A minibinder against a GntR-type protein from Sneathiella

The starting design was a small helical binder whose second and third helices lay against an HTH gntR-type domain-containing protein from Sneathiella, with its C-terminal tail tucked among the target's helices. Every structure and outcome described here was computed, and none was measured.

Target sequence: MKNKSGAVRSDTYERLKKAIIKGKYAPGELVQISEFARDLGVSRTPVREALSTLERDFLVDLIDGRGAIIRPINIDEIRNINQLREIVDGLAARLSAKLMPNGVIQDLRSRFEPMLSNPEMAETEIHSQLSHKLHKAITDSCGNWVVQAQWRHLDIAFSRIKLKGWEIWRDSAEKREISMRRLHEHMEIIDALEKRDPERAEIAARNHIVRATEDVLKFMVNPYQ

Starting binder sequence: SLEKAAEIVDRILKVDDDDPEEKIKRMIKFIEDAIAIGSKLSLEEILEDFLEMLENLNEGMPV

Here is the predicted structure of the unmutated complex.
């Protein structure tokens, strides 16, 4: 993945990112640069460089000369990340309502719409893939490279939250209901884009993040459901 | 083509260190689900979508 037009992310960065997102290092733990380097079989320099980028992705907190603390996955972290994502996604949707090509909008509708007739698909990885496709298309079409850059950092940070949410609901009867809420929210965003209504698109995108956040946080507060 | 699909499957197996057997099960389910909703995508396109999901770590909640 490129963080600017033409920029190439290092192999060390990608390996550390995957390891952190998949939970190889304990949240809240200080991990020394030497430990990262040993785990990856590389010198300290590429690790230090990768950690700087990972801090911008909100996955770690650098500790001066020693290494990094893996950011926790808790109520406050989820709330903080999603407060910003709400605003960034909202602005991207407002801008894209004017700029997204009709062909892209219609392609997105054609991919999401069949799930309305088959609710079982709303809880599948097809929906996960299409959700990211929608958000990325909105961001790619928004015409503001700064919004695009910030969204990419938040998207990476949010990956751990998305996986945590699926863990919470894995075997829950509630998973179907929550997935259908997300589907209807996605359709509302697409509807607003199709009607070229920037205010409606912004509100729909913000509500989507707010509602998803509420669902995750409710389960974290009450884990016995 | 089958050759192209096989290359994508190889990339799917190499994208991370997850258990290959579990990845294959998830991949097959992803294909079955795409067929079930009447997707008009080719097998190659469906496999590319699955690979992209894994590469971008956008598994999980559809948010």
């Amino acid at each position: 993945m490129k963080n600017k037009s033409g920029a190439v992310r290092s192999d060390t960065y990608e390996r550390l990112k995957k390891a952190i997102i998949k939970g190889k290092y304990a949240p809240g733990e200080l991990v020394q640069i030497s430990e990262f380097a040993r785990d990856l079989g590389v010198s300290r320099t590429p690790v230090r460089e990768a950690l700087s980028t990972l801090e911008r992705d909100f996955l770690v907190d650098l500790i001066d000369g020693r290494g990094a603390i893996i950011r926790p996955i808790n109520i406050d972290e989820i709330r903080n990340i999603n407060q910003l994502r709400e605003i960034v996604d909202g602005l991207a949707a407002r801008l894209s309502a004017k700029l997204m090509p009709n062909g892209v909008i219609q392609d997105l509708r054609s991919r999401f719409e069949p799930m309305l007739s088959n609710p079982e698909m709303a809880e599948t990885e097809i929906h996960s893939q299409l959700s990211h496709k929608l958000h990325k298309a909105i961001t790619d079409s928004c015409g503001n490279w700064v919004v695009q850059a910030q969204w990419r950092h938040l998207d990476i940070a949010f990956s751990r939250i998305k996986l945590k949410g699926w863990e919470i609901w894995r075997d829950s009867a509630e998973k179907r209901e929550i997935s259908m809420r997300r589907l209807h929210e996605h359709m509302e965003i697409i509807d607003a884009l199709e009607k070229r209504d920037p205010e409606r698109a912004e509100i729909a995108a913000r509500n989507h993040i707010v509602r998803a956040t509420e669902d995750v946080l409710k389960f974290m507060v009450n884990p016995y459901q | 083509s089958l050759e192209k699909a096989a290359e994508i499957v190889d990339r799917i197996l190499k994208v991370d260190d997850d258990d290959p057997e579990e990845k294959i099960k998830r991949m097959i389910k992803f294909i079955e689900d795409a067929i079930a909703i009447g997707s008009k995508l080719s097998l190659e396109e469906i496999l590319e979508d699955f690979l992209e999901m894994l590469e971008n770590l956008n598994e999980g909640m559809p948010v």

From the second helix, the binder's Phe30, Asp33 and Ile37 covered the target surface between Met121 and Gln129. The binder's Asp16 and Asp18 paired with target Lys22, Arg26 with target Glu125, and Asp49 with target Arg111. The tail, Gly60 to Val63, combined backbone hydrogen bonds with nonpolar contacts. Each mutant was made from the best design so far, the incumbent, and compared with it.

Following V15A+F30K, the complex was predicted to be far less stable. The binder's Val15 had bonded through its backbone to target Lys18, and Phe30 had rested against target Glu125, Ile126 and Gln129. No reliable placement emerged for the mutant. Exchanging a ring for a flexible cation may have been costly, but the edits could not be separated.

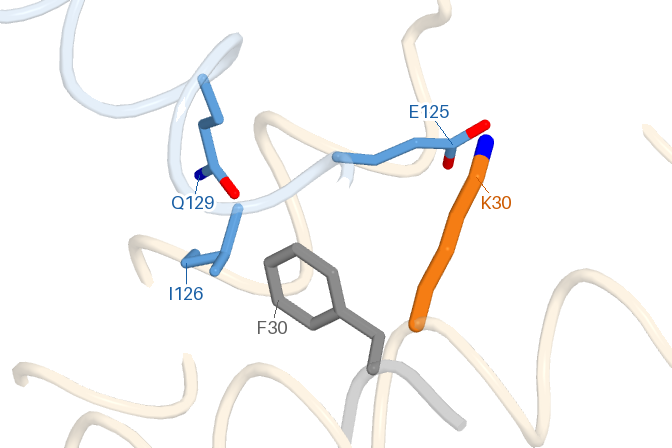
F30K beside target Glu125, Ile126 and Gln129, with the old side chain gray, the new one orange and the target's residues blue. In every panel, a dashed line is a polar contact in that particular model; only those that persist from model to model count as bonds in the text.

F30M+N58H was likely to be highly detrimental to binding. In the binder's tail, His58 kept the hydrogen bond and packing that Asn58 had with target His132. Met30 reached target Ile126 and Gln129 but not Glu125, and binder Asp49 traded target Arg111 for Lys133. The reduced coverage at position 30 was a possible cause, though neither edit was tested alone.

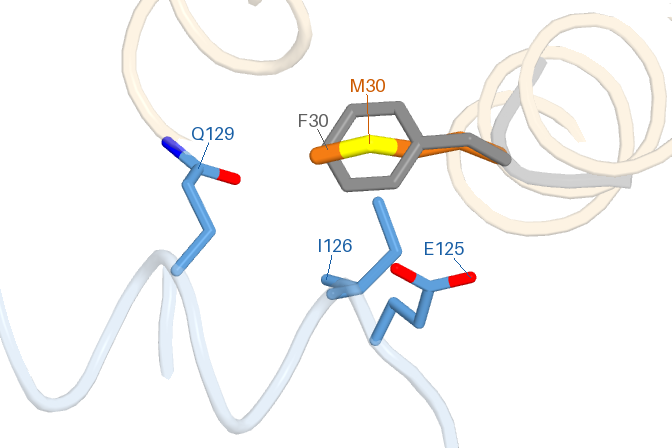
F30M with target Glu125, Ile126 and Gln129.

With G60N+V63I, the binder was expected to bind much less avidly. Its Gly60 backbone had bonded to target Ser128, while Val63 had nestled among target Phe158, His208 and Ala212, bonding through its backbone to Arg85 and Ser131. Both edits enlarged the tail and might have crowded it, but the mutant's position was too uncertain to show this.

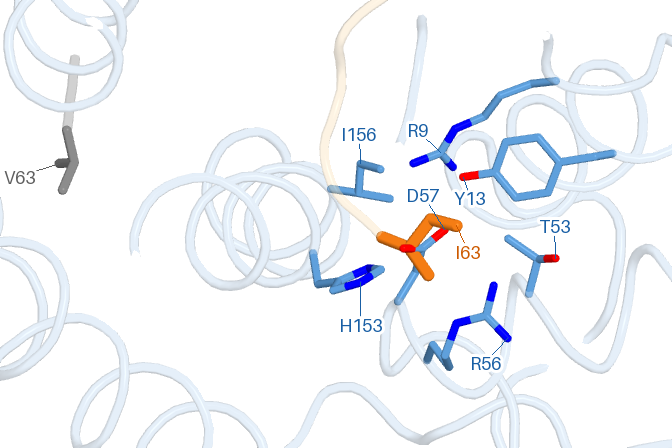
V63I, with the mutant laid onto the earlier design's pose, near target Arg9, Tyr13, Arg56 and His153.

The E59K+G60A mutant was likely to bind far less avidly than the incumbent. The binder's Glu59 had stood close to the like charge of target Glu125, so a lysine might have seemed suitable. Any such benefit was hidden, because the mutant, which also added a methyl group to the neighboring glycine, could not be placed with confidence.

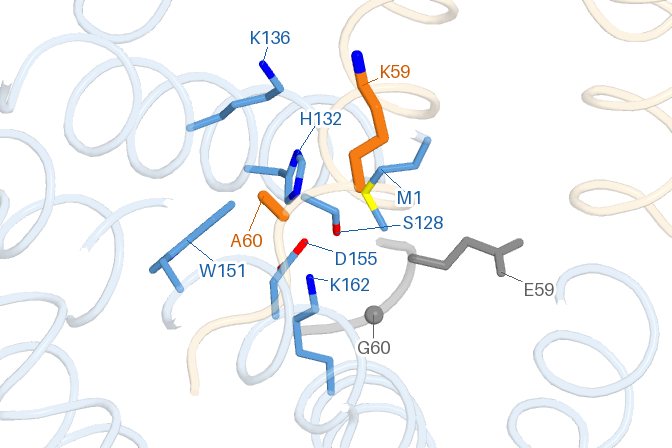
E59K+G60A, with the mutant laid onto the earlier design's pose, near target Ser128, His132 and Lys162.

The predicted interaction between the target and the L41K+G60T mutant suffered badly. The binder's Leu41 had leaned on target Arg111, and Lys41 now set a positive charge beside it. Thr60 kept the backbone bond to target Ser128 and touched Lys162 and Leu163, but binder Leu57 lost its bond to target Ser159. Repulsion, a disturbed tail or both could have been responsible.

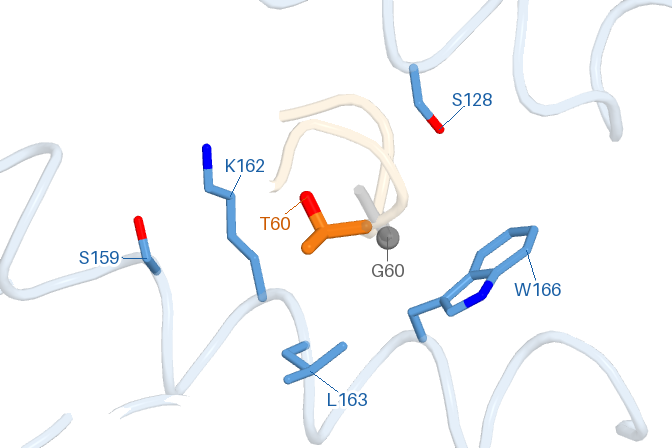
G60T with target Ser128, Ser159, Lys162, Leu163 and Trp166.

Following G60N+P62Q, the modelled complex was much less stable. The binder's Pro62 had fitted against target His127, Trp166 and Arg182, with backbone bonds to Ser131 and His186. The mutant had no dependable binding geometry. Glycine and proline both shape a backbone in unusual ways, and replacing the two together may have cost the tail its conformation.

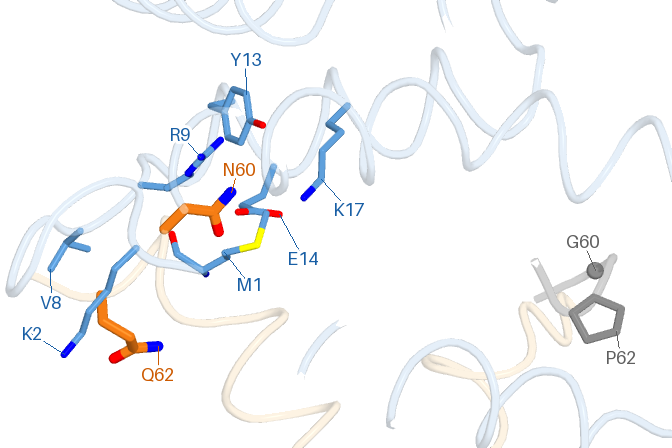
G60N+P62Q, with the mutant laid onto the earlier design's pose, near target Val8, Arg9, Tyr13 and Glu14.

E59I was likely to be neutral for binding. It removed the binder's negative charge near target Glu125 and made a nonpolar contact with target Leu163. Elsewhere, binder Asp49 gained a salt bridge to target Lys133 while Leu57 lost its bond to target Ser159. Relieving the apparent repulsion was evidently not enough, and the edit was not kept.

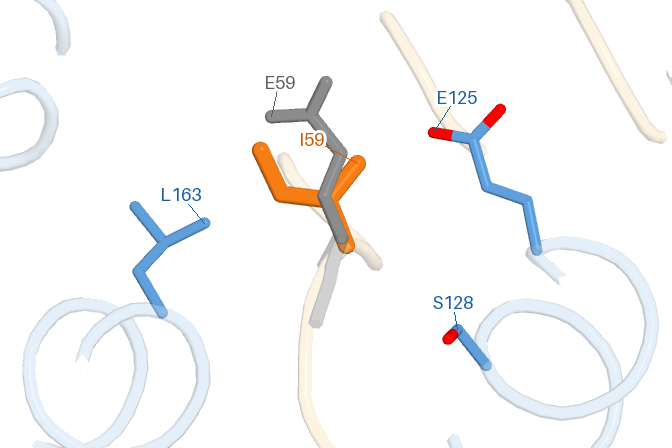
E59I with target Glu125, Ser128 and Leu163.

With F30L, the binder was predicted to bind far less avidly. Its Leu30 touched only target Ile126, giving up Glu125 and Gln129. This edit stood alone, so it showed that hydrophobicity did not suffice here. A broad, flat ring probably spanned the patch better than an aliphatic chain, in keeping with the methionine and lysine mutants.

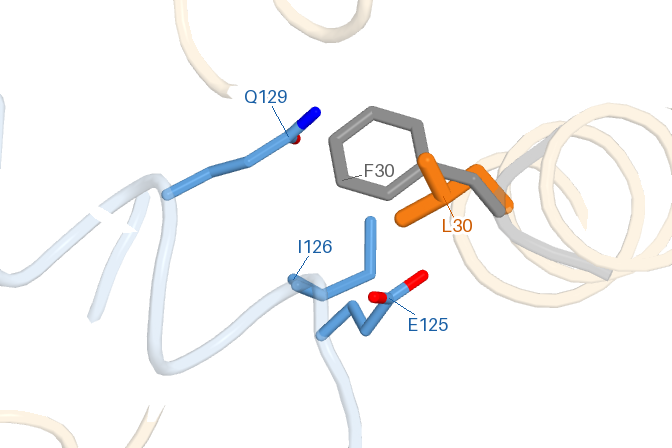
F30L with target Glu125, Ile126 and Gln129.

The L57Q mutant was likely to bind about as well as the incumbent. The binder's Gln57 retained the contact with target Lys18 and the backbone bond to Ser159, but no longer reached Ile21. A hydrophobic side chain seemed dispensable here, and the starting design remained the incumbent.

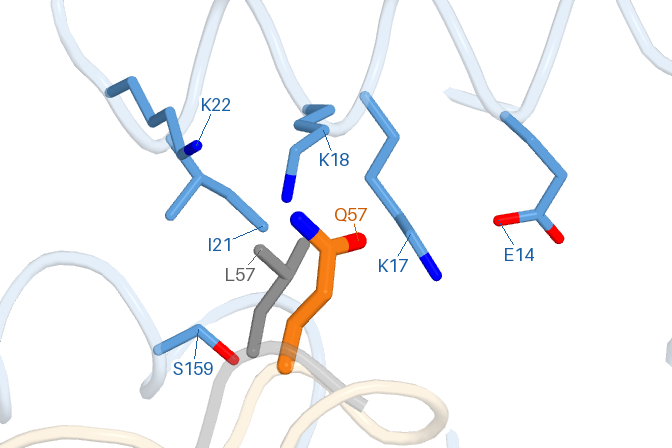
L57Q with target Lys17, Lys18, Ile21, Lys22 and Ser159.

The computed interaction with the target benefited from I37M+N58A. On the binder's second helix, Ile37 had met only target Met121, whereas the longer, unbranched Met37 also reached Pro114, Met115, Asn118 and Ile126. In the tail, Ala58 gave up the hydrogen bond to target His132 but stayed against it. The wider packing was a plausible source of the gain, although the edits were not separated. This mutant became the incumbent.

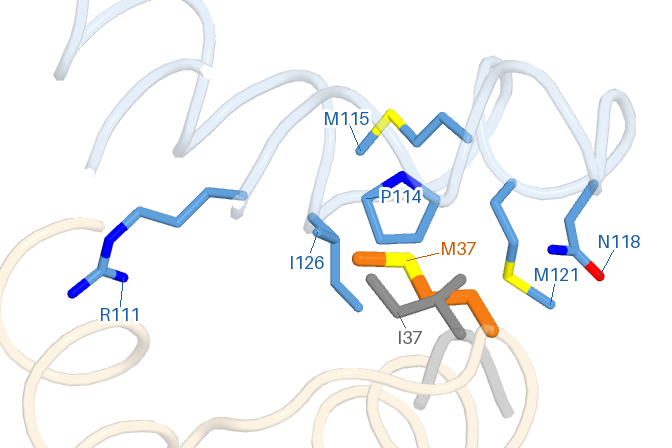
I37M with target Pro114, Met115, Asn118, Met121 and Ile126.

Following E59Y, the complex was predicted to be more stable. The binder's Glu59 had only grazed the target, while Tyr59 lay against target Leu163. Binder Glu52 and Met53 also gained hydrogen bonds to target Gln129. Isoleucine had reached the same leucine without benefit, so the larger ring may have mattered, though the surrounding design had also changed. The edit was carried forward.

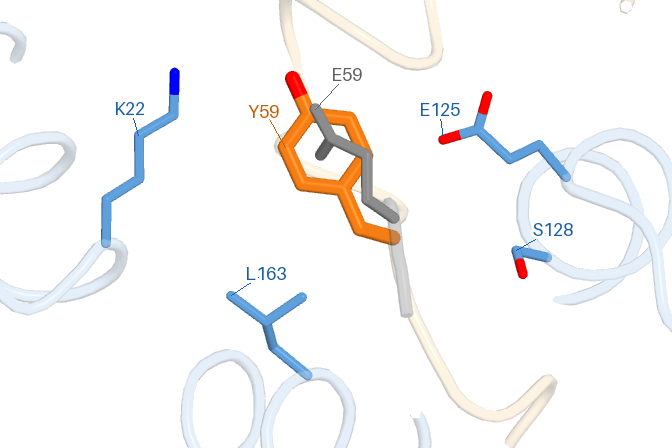
E59Y with target Lys22, Glu125, Ser128 and Leu163.

G60R was likely to be severely detrimental to binding. The binder's Arg60 kept the backbone bond to target Ser128, formed a salt bridge with Glu125 and touched Trp166, while binder Met37 lost its hold on target Asn118. The new contacts did not explain so large a loss. Since every mutant lacking Gly60 had fared badly, the tail probably needed glycine's small size or backbone freedom.

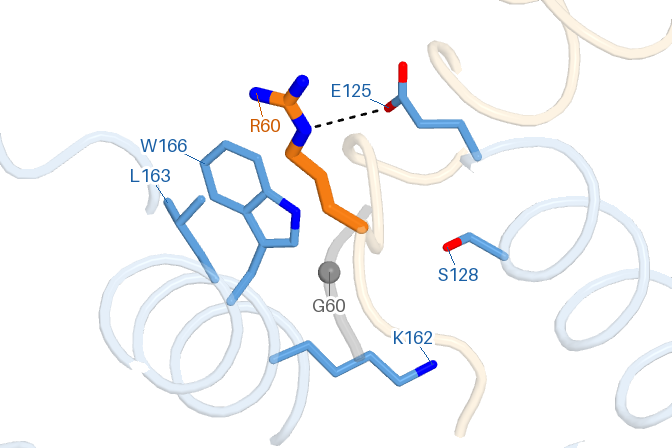
G60R with target Glu125, Ser128, Lys162, Leu163 and Trp166.

With F30Y+L57D, the binder was expected to bind more avidly. Its Tyr30 preserved the ring and the contacts with target Glu125, Ile126 and Gln129. Asp57 stayed against target Ile21 and formed salt bridges with Lys17 and Lys18, and binder Asp17 paired with target Arg15. An acid could suit this basic patch in a way that neutral glutamine had not, but neither edit was isolated. Both passed into the new incumbent.

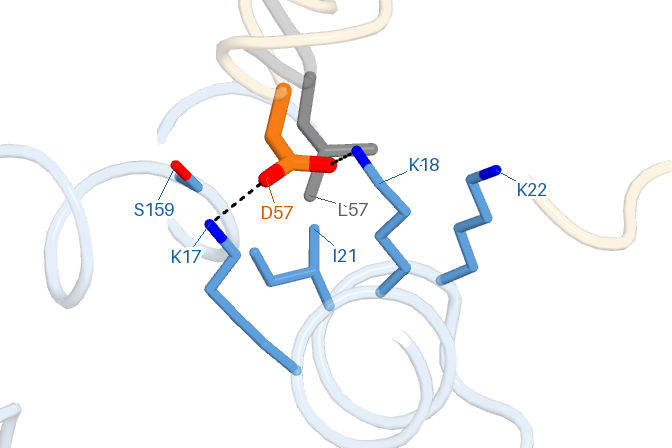
L57D with target Lys17, Lys18, Ile21, Lys22 and Ser159.

The D33R+A36L mutant was likely to bind much as the incumbent did. On the binder's second helix, Arg33 kept the contacts with target Met121 and Thr124 but lost Ile126, while Leu36 reached Met121, which Ala36 had hardly approached. These changes may have been minor or may have cancelled, and they were not retained.

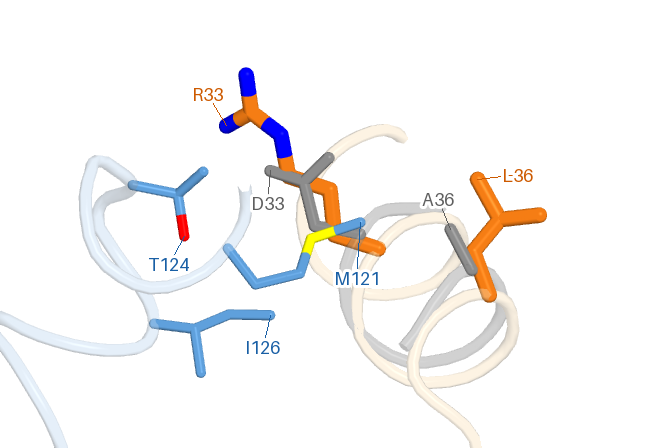
D33R+A36L with target Met121, Thr124 and Ile126.

The modelled interaction was essentially unaffected by D18S+L54F. Ser18 gave up the binder's salt bridge from that loop position to target Lys22, and binder Asp17 lost its pairing with target Arg15. On the third helix, Phe54 bonded to target Lys18 through its backbone, just as Leu54 had. The lost salt bridges appeared to contribute little, and the incumbent stood.

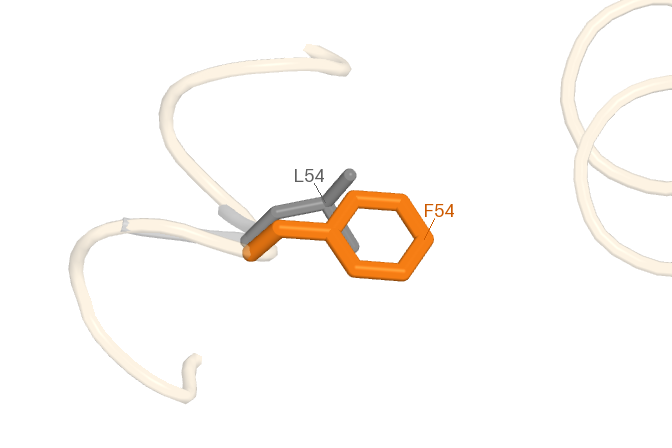
L54F, with no target residue close enough to be drawn.

Following D49F, the computed complex was less stable. From the binder's third helix, Asp49 had bridged target Arg111 and Lys133. Phe49 kept only the backbone bond to target Gln129. A carboxylate beside these cations seemed to supply an attraction that the ring could not replace.

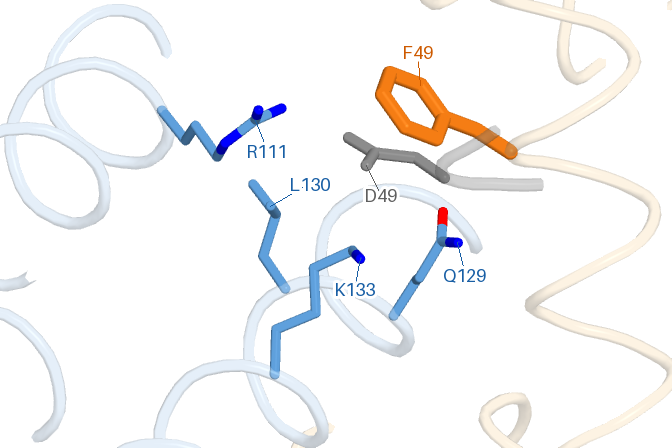
D49F with target Arg111, Gln129, Leu130 and Lys133.

P62A was likely to be neutral for binding. The binder's Ala62 lost the contact with target Arg182 but kept His127 and the backbone bonds to Ser131 and His186. The proline ring therefore appeared inessential, suggesting that the earlier loss with G60N+P62Q came from replacing the glycine or from the bulk of glutamine. The incumbent kept its proline.

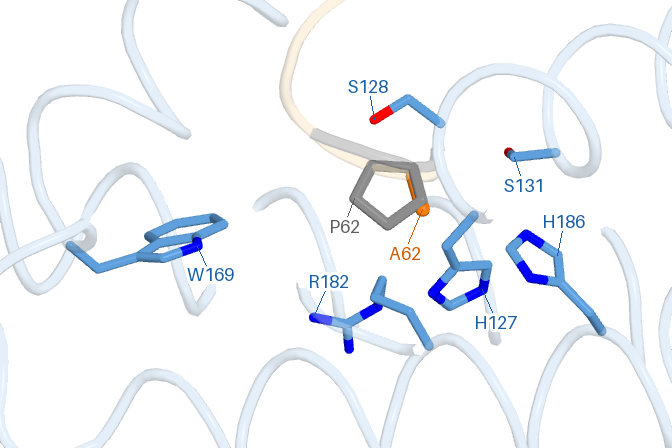
P62A with target His127, Ser131, Arg182 and His186.

With M37H+E55I, the binder was predicted to bind less avidly. Its His37 stayed near target Asn118 and Met121 and reached Glu120, but left Pro114 and Ile126, and binder Asp33 lost contacts too. On the third helix, Ile55 gained a backbone bond to target Lys18. A rigid, polar ring may have suited this patch less well than methionine, although E55I could have shared in the loss.

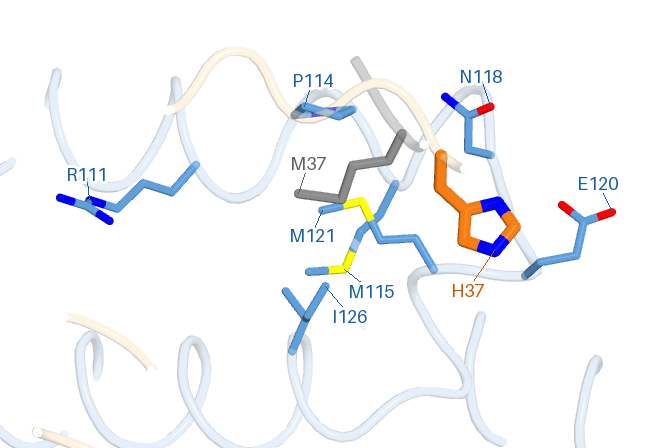
M37H with target Pro114, Asn118, Glu120, Met121 and Ile126.

The best design overall carried F30Y+I37M+L57D+N58A+E59Y. It was predicted to bind far better than the starting design, through a confidently modelled interface.

Final binder sequence: SLEKAAEIVDRILKVDDDDPEEKIKRMIKYIEDAIAMGSKLSLEEILEDFLEMLENDAYGMPV

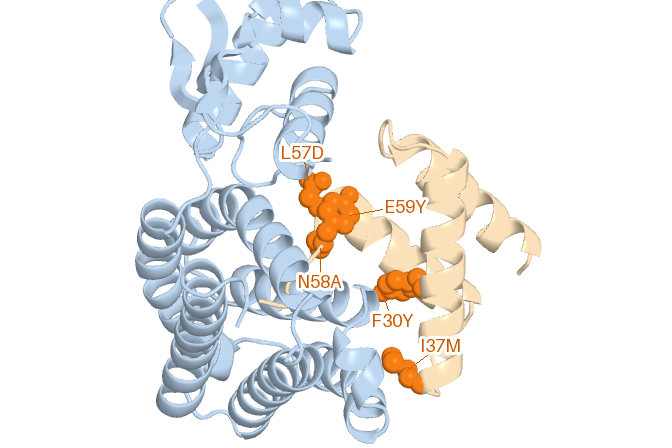
The whole final complex, with the target pale blue, the binder pale orange and the side chains that differ from the start shown as orange spheres.

For this target, the predictions favored an aromatic ring at binder position 30, across target Glu125, Ile126 and Gln129, and a long, flexible nonpolar chain at position 37, reaching from target Pro114 to Ile126. They favored an acid at position 49, beside target Arg111 and Lys133, and another at 57, beside target Lys17 and Lys18. The support at positions 37 and 57 came only from paired edits.

In the binder's tail, the predictions favored tyrosine at 59, against target Leu163, and glycine at 60, with either proline or alanine at 62. Met61 and Val63 supplied nonpolar packing and backbone bonds, although the former was never varied and the latter never alone. The changes to avoid were any side chain at position 60, even one that added contacts, a nonaromatic residue at 30, loss of the acid at 49 and, less certainly, a positive charge at 41 facing target Arg111.